# Fitting a nanobody to a PRD domain

The surface this nanobody covered was built from several helices and an adjoining loop, with hydrophobic side chains and histidines lying among many charged residues. It belonged to a PRD domain-containing protein from Erysipelotrichaceae.

Target sequence: MDRLELLLSSGLIAQDTCEKARKVDACLTERFGWSEKIEMFVTHYAMALERRQNEEVIEGLHEEAVAEIYKNPDFEICRLLLEELESLTASGLSATEEQFILIHLLNIVNENKNK

Starting nanobody: QWQLVESGGGLVQAGGSLRLSCTASGFTLSDLLVGWYRQTAGNEREWVAFIWPEGDIMYADSVKGRFTISRDNAKNTVYLQMNSLKPEDTAVYYCAAINLYGGRSSGKFYYWGQGTPVTVSS

Co-folded model of the target and the binder:
């Protein structure tokens, strides 16, 4: 059973969230190839979508970690990719969720550049 | 009942080293983003480092090259090896575990430890 199916079957995400996360998985797998990193990112994204749908507020990153996001040379690529994912799912994330998502995307993008 | 407990803090001379530990009981760290933070009196907490479940690591600029974060899933523990310590590193160090991924029925997003004080004398 893959991670999205486990989340769905355990009731941690709704069916609609799972369907959106499957689109994210397909998009990122096509772009970067399948990997455990992509699977973990998709799991993260699914939970962020579900928290948004449930109007759950999370504590964001501290200012210094946020500054590291914006000064990263890959920020613009990751920002554009996040916009693409939000369009693909027809759903935005909260600003604090976006902070955690962007850091995760930065790690994915950086790893693929160094292959 | 859950606990996240830091240990290994203390007094050290500038240039010295300390190794901090962050051990969880009542829940498993292996699926969580784990971070170290520090706080000086009168200031907000400052992020130090993250380690992801898949092993990726990120450091604040102020500690790069001096601090190393690592994970031992068998001991349900994350470490912070602090080398070349400076008086500016004096702070209470906190461990946090962040449930970005779900998959457990805990319901908590952040788990925070109680803090372990570190004093670096000049």
């Amino acid at each position: 059973m893959d991670r999205l199916e486990l989340l769905l079957s355990s009731g941690l995400i709704a069916q609609d969230t799972c369907e959106k996360a499957r689109k994210v998985d397909a998009c990122l797998t096509e772009r970067f190839g399948w990997s455990e990193k992509i699977e973990m990112f998709v799991t993260h994204y699914a939970m962020a979508l579900e928290r948004r749908q449930n109007e759950e507020v999370i504590e964001g990153l501290h200012e210094e970690a946020v500054a590291e996001i914006y000064k990263n040379p890959d920020f613009e690529i990751c920002r554009l990719l996040l916009e693409e994912l939000e369009s693909l799912t027809a759903s935005g994330l909260s600003a604090t969720e976006e902070q955690f998502i962007l850091i995760h995307l930065l790690n994915i993008v950086n790893e693929n550049k160094n292959k | 009942q859950w606990q996240l407990v830091e240990s290994g803090g203390g007094l050290v001379q500038a240039g010295g080293s300390l190794r901090l530990s962050c051990t969880a009981s009542g829940f498993t760290l292996s699926d969580l983003l784990v971070g170290w933070y520090r706080q000086t009196a009168g200031n907000e907490r400052e992020w130090v480092a993250f380690i992801w479940p898949e092993g990726d690591i990120m450091y604040a600029d102020s500690v790069k090259g001096r601090f190393t974060i690592s994970r031992d899933n068998a001991k349900n523990t994350v470490y912070l090896q602090m080398n070349s310590l400076k008086p500016e590193d004096t702070a209470v160090y906190y461990c946090a575990a962040i449930n970005l991924y779900g998959g457990r029925s805990s319901g908590k997003f952040y788990y925070w430890g109680q803090g372990t004080p570190v004093t670096v004398s000049s």

All structures and binding outcomes here were estimated by computation, and none was measured. Each variant made one substitution in the parent sequence, meaning the best design so far, and was compared with it. Numbering runs sequentially along each chain and follows no antibody scheme.

## Leu100Tyr

With Leu100Tyr present, the binder's predicted hold loosened sharply. The CDR3 leucine had rested against the target's His44 and Phe100. Tyrosine may have been too bulky there, but the variant had no reliable pose to inspect.

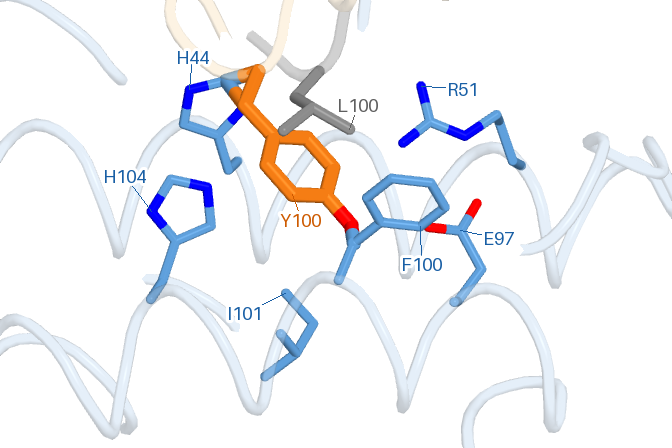
Leu100Tyr, with the old side chain gray, the new one orange, and target residues including His44 and Phe100 blue. Each close-up shows one of several predicted models, with close polar atoms joined by dashes; some don't hold up in repeat predictions, and the text doesn't count them.

## Tyr101Thr

My read on Tyr101Thr was a loss in predicted affinity. This CDR3 tyrosine had spanned the target's Met40, Thr43, His44 and His104. The variant's placement was uncertain, though threonine was probably too short to cover that patch.

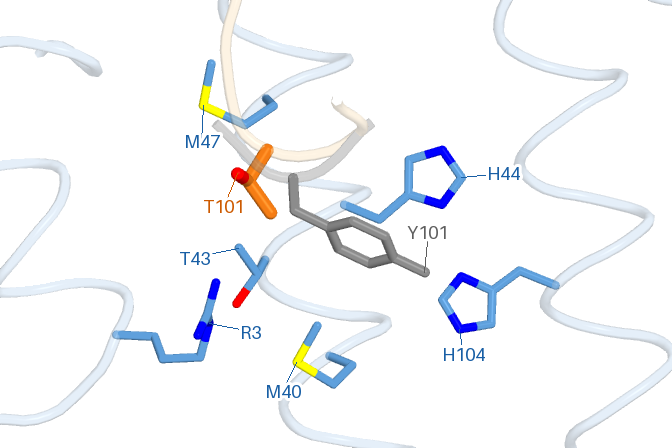
Tyr101Thr overlaid on the parent's pose, near target Met40, Thr43, His44 and His104.

## Phe50Ile

Once Phe50Ile was made, the modelled grip was far looser than the parent's. The CDR2 ring had leaned on the target's Leu61, and no convincing pose emerged without it. Isoleucine is also hydrophobic, which suggested that shape mattered.

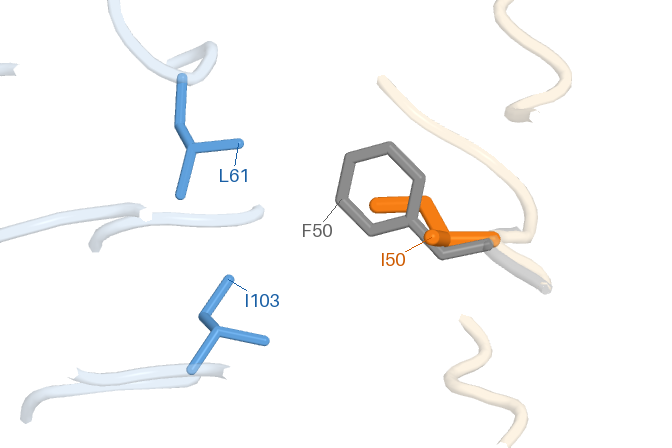
Phe50Ile overlaid on the parent's pose, beside target Leu61 and Ile103.

## Tyr110Asn

With Tyr110Asn in place, the hold was expected to weaken greatly. In CDR3, the tyrosine had lain against the target's Glu59 and hydrogen-bonded to the backbone of Glu59 and Gly60. Asparagine perhaps could not reach that loop, although its position remained unresolved.

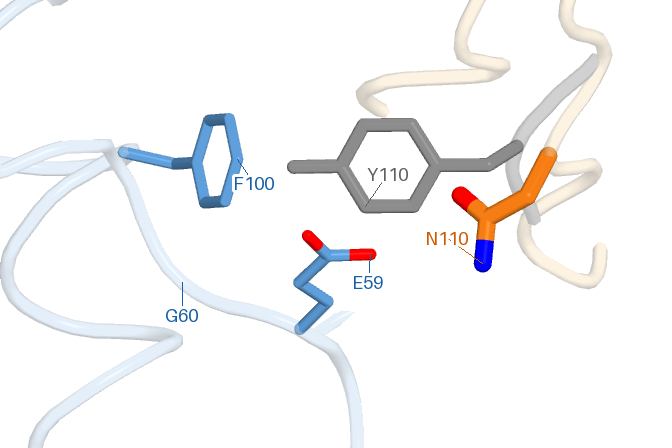
Tyr110Asn overlaid on the parent's pose, with target Glu59, Gly60 and Phe100.

## Tyr110Ala

Tyr110Ala read as a large loss in computed affinity. Alanine removed both the ring and the hydroxyl that had met the target's loop, a likely reason why the binder found no dependable pose.

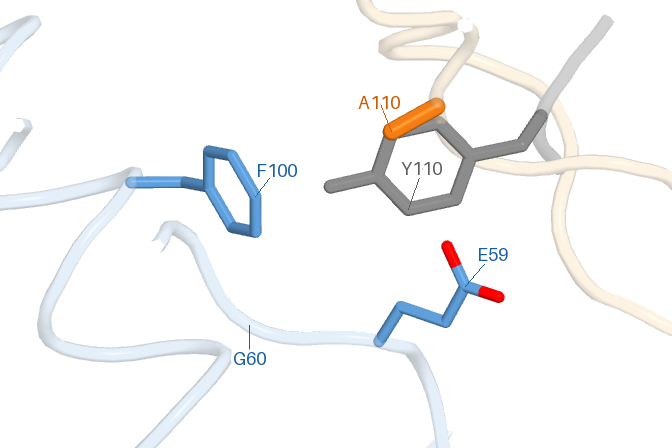
Tyr110Ala with target Glu59, Gly60 and Phe100.

## Glu54Tyr

After Glu54Tyr, the binder was predicted to grip more tightly than its parent. The CDR2 glutamate had touched the target's Lys37 and Met40 and hydrogen-bonded to His104. Tyrosine kept the Lys37 contact and that bond, while trading Met40 for Asn107. An uncharged polar side chain seemed to suit these helices better, and Glu54Tyr entered the parent sequence.

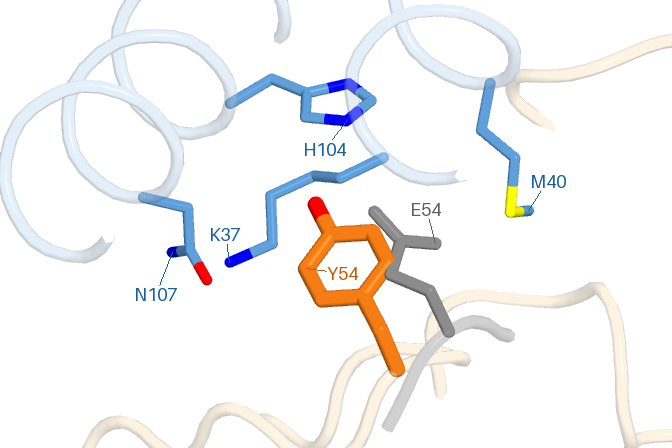
Glu54Tyr among target Lys37, Met40, His104 and Asn107.

## Asp56Gly

With Asp56Gly added, the predicted hold tightened. The CDR2 aspartate had formed a salt bridge with the target's Lys37 and pressed on Asn107, whereas glycine only grazed Asn107 and Glu111.

The gains came next door: binder Ile57 made a backbone hydrogen bond to target Asn107, and binder Met58 settled against the same residue. Removing the side chain plausibly let this stretch move closer, outweighing both the lost salt bridge and a new like-charge approach between binder Glu44 and target Glu63. Asp56Gly was carried forward alongside Glu54Tyr.

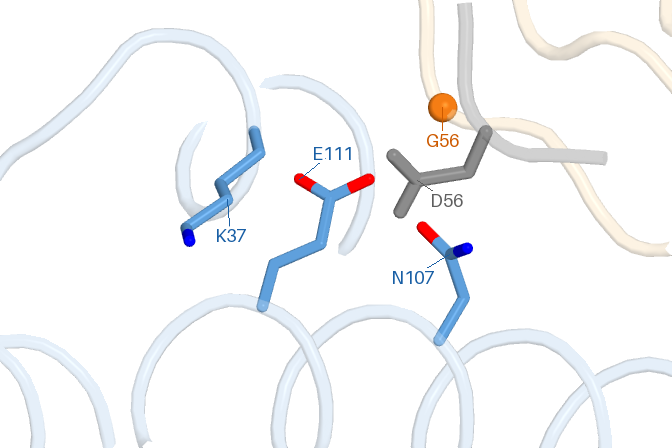
Asp56Gly near target Lys37, Asn107 and Glu111.

## Gly56Lys

My read on Gly56Lys was a steep fall in predicted affinity. Glycine had sat by the target's Asn107 and Glu111, but lysine met Glu68, with the binder in a different pose. The earlier arrangement may have had no room for a long side chain.

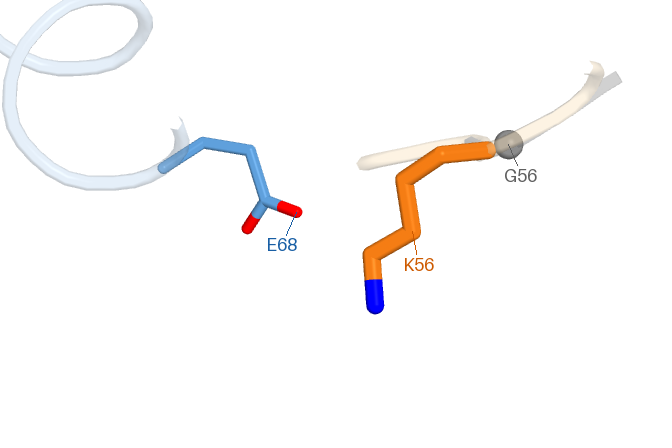
Gly56Lys beside target Glu68, with the parent overlaid on the variant's pose.

## Leu100Thr

Once Leu100Thr was made, the computed grip slackened greatly. Threonine retained leucine's contact with target His44 and its backbone hydrogen bond to Arg51, but lost the target's Phe100. Binder Tyr54 also let go of target His104 and Asn107, although binder Trp52 gained a hydrogen bond to that histidine. The small, polar side chain probably left a hydrophobic space underfilled.

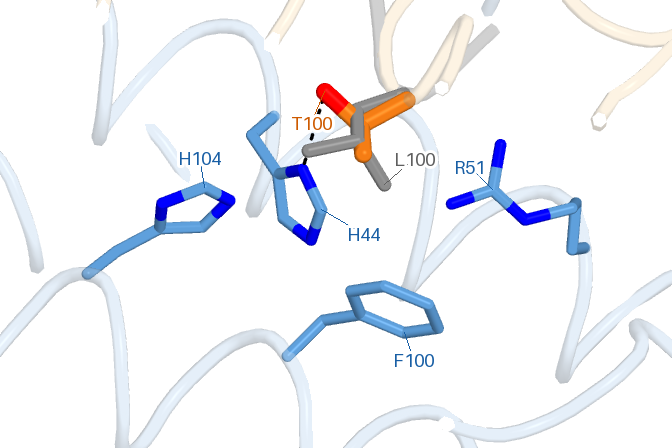
Leu100Thr with target His44, Arg51, Phe100 and His104.

## Leu100Phe

With Leu100Phe present, the modelled hold loosened. The ring kept the contacts with target His44 and Arg51 but missed the target's Phe100. CDR3 gained backbone hydrogen bonds to target Arg51 and Glu56, while binder Tyr54 and Ile57 lost theirs to target Asn107. Hydrophobicity apparently could not replace leucine's shape.

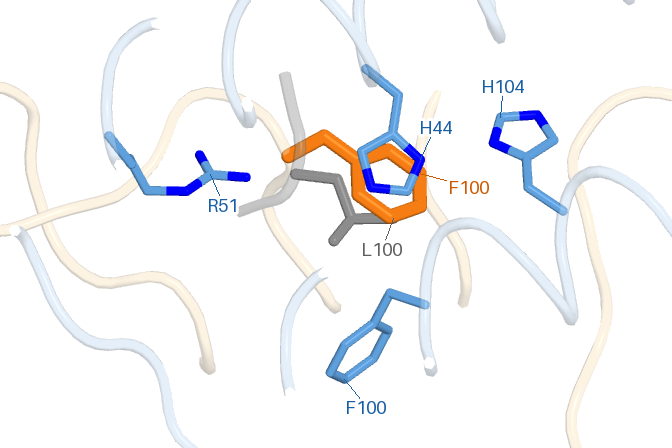
Leu100Phe with target His44, Arg51, Phe100 and His104.

## Tyr110His

Tyr110His came out as a large loss in expected affinity. Like tyrosine, histidine touched the target's Glu59 and bonded to the Gly60 backbone, so local contacts did not explain the drop. Farther away, binder Tyr54 lost its packing against target Lys37 and His104.

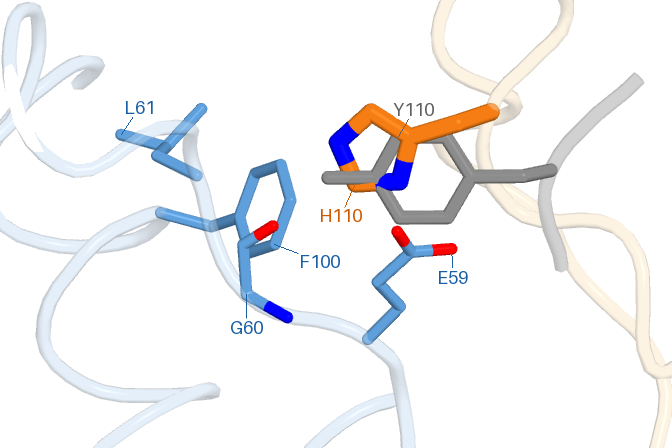
Tyr110His beside target Glu59, Gly60, Leu61 and Phe100.

## Tyr54Gln

After Tyr54Gln, the binder was predicted to grip about as tightly as its parent. In that parent, Tyr54 lay against the target's Glu36, Lys37, Met40 and His104 and hydrogen-bonded to Asn107. Glutamine kept only Glu36, Lys37 and Met40, while binder Trp47 picked up target Ile103. Neither the ring nor its hydrogen bond appeared essential, but the parent sequence retained tyrosine.

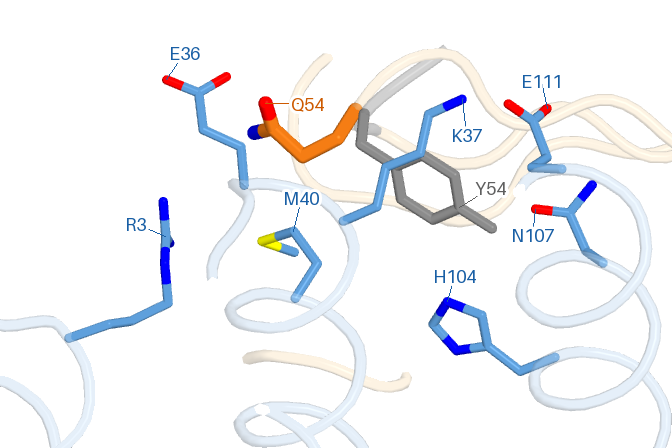
Tyr54Gln among target residues including Glu36, Lys37, Met40 and Asn107.

## Gly102Leu

With Gly102Leu in place, the predicted hold weakened. This CDR3 glycine had skimmed the target's Leu12 and Met47, and leucine made similarly faint contact with Met47 and Arg51. Binder Tyr54 even gained a hydrogen bond to target His104, so the contacts left the loss unexplained.

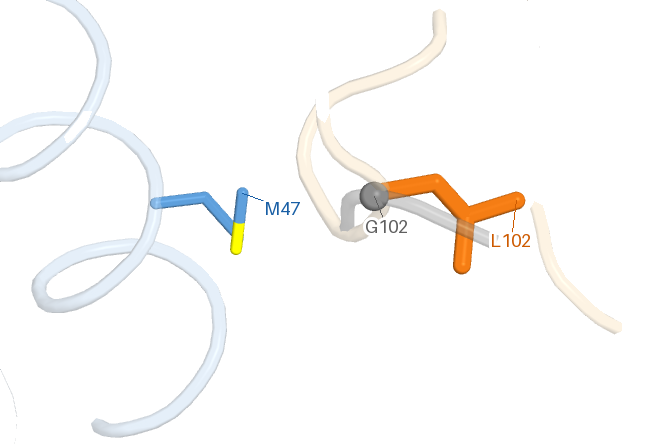
Gly102Leu near target Met47.

## Tyr110Ala alongside Tyr54 and Gly56

My read on Tyr110Ala in the updated parent was again a large loss in predicted affinity. Without the tyrosine against target Glu59 and Gly60, the binder could not be placed reliably. The CDR2 substitutions evidently did not compensate.

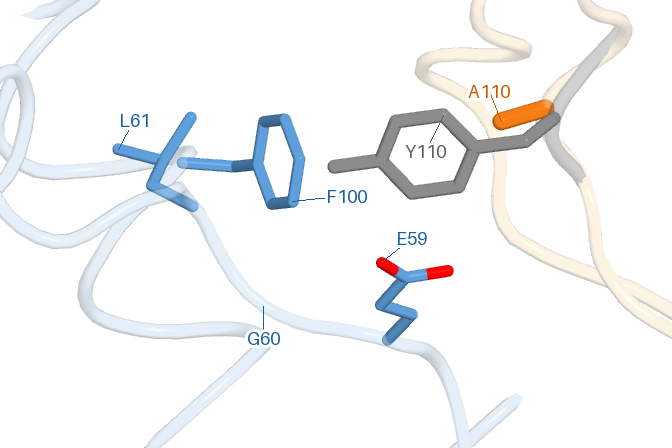
Tyr110Ala overlaid on the parent's pose, with target Glu59, Gly60, Leu61 and Phe100.

## Asn99Trp

Once Asn99Trp was made, the expected grip was much looser. The CDR3 asparagine had only brushed the target's Arg51, so little direct contact was at stake. Tryptophan might have distorted the binder's loop, but there was no trustworthy pose to check.

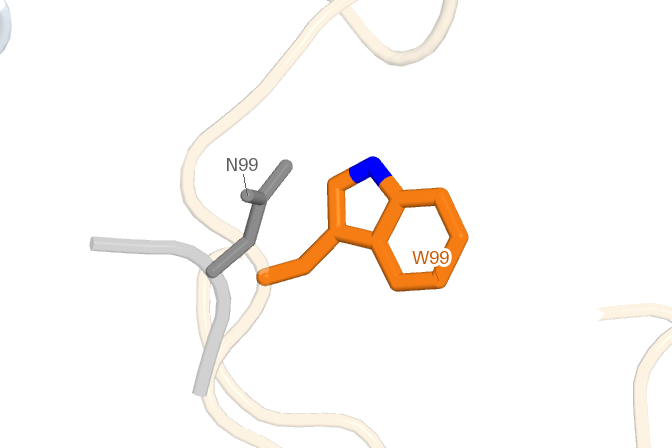
Asn99Trp overlaid on the parent's pose, with no target residue near enough to draw.

## Gly56Glu

With Gly56Glu present, the computed hold loosened sharply. Where glycine had made little contact, glutamate restored the salt bridge to target Lys37 and leaned on Asn107. However, binder Ile57 and Met58 lost their Asn107 contacts, and binder Tyr101 lost target Thr43. Together with aspartate and lysine, this suggested that close approach mattered more here than either charge.

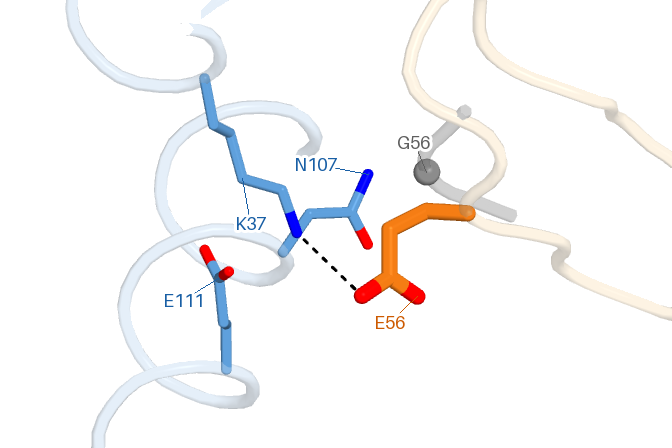
Gly56Glu near target Lys37, Asn107 and Glu111.

## Tyr54Phe

Tyr54Phe read as a major loss in predicted affinity. Without its hydroxyl, the ring still touched target Glu36 and Met40 but lost Lys37, His104 and the bond to Asn107. Binder Ile57 also lost its Asn107 bond, and binder Phe50 left target Ile103. Since glutamine had been tolerated, a polar tip seemed more important than a ring.

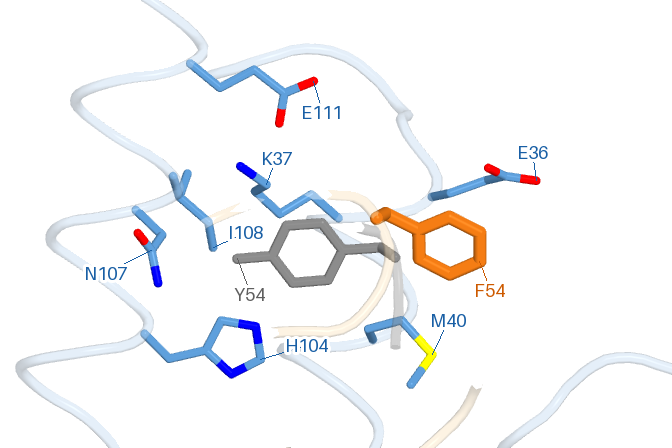
Tyr54Phe among target residues including Glu36, Lys37, Met40, His104 and Asn107.

## Leu100His

After Leu100His, the modelled grip was far looser than the parent's. Histidine preserved leucine's contacts and added hydrogen bonds to target His44, Arg51 and Glu97. Meanwhile, binder Trp52 lost target Asn107, and binder Tyr54 lost both His104 and Asn107. The new bonds may not have repaid the cost of burying a polar ring and disturbing CDR2.

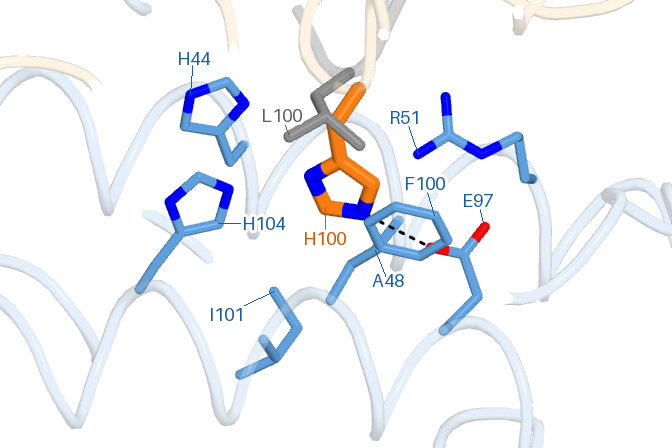
Leu100His among target residues including His44, Arg51, Glu97 and Phe100.

## What the predictions favored

The best design overall combined Glu54Tyr and Asp56Gly. It ranked far above the start, with a confidently predicted interface.

Final nanobody: QWQLVESGGGLVQAGGSLRLSCTASGFTLSDLLVGWYRQTAGNEREWVAFIWPYGGIMYADSVKGRFTISRDNAKNTVYLQMNSLKPEDTAVYYCAAINLYGGRSSGKFYYWGQGTPVTVSS

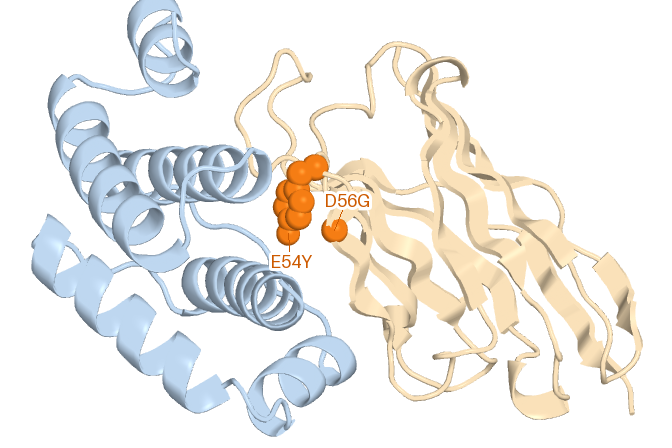
The final complex, with the target pale blue, the binder pale orange, and Glu54Tyr and Asp56Gly marked by orange spheres.

In the binder's CDR3, the predictions favored leucine at 100 against target His44 and Phe100, tyrosine at 101 across target Met40, Thr43, His44 and His104, and tyrosine at 110 reaching the target's Glu59 and Gly60. In CDR2, they favored phenylalanine at 50 against target Leu61 and Ile103, an uncharged polar residue such as tyrosine or glutamine at 54, and glycine at 56, which appeared to let its neighbors reach target Asn107.

They argued against shrinking the binder's aromatics at 50, 101 and 110, swapping Leu100 for a ring or a polar residue, leaving a purely hydrophobic ring at 54, or adding bulk at 56, 99 and 102. On this surface, a close fit across both loops seemed to count for more than an extra salt bridge or hydrogen bond.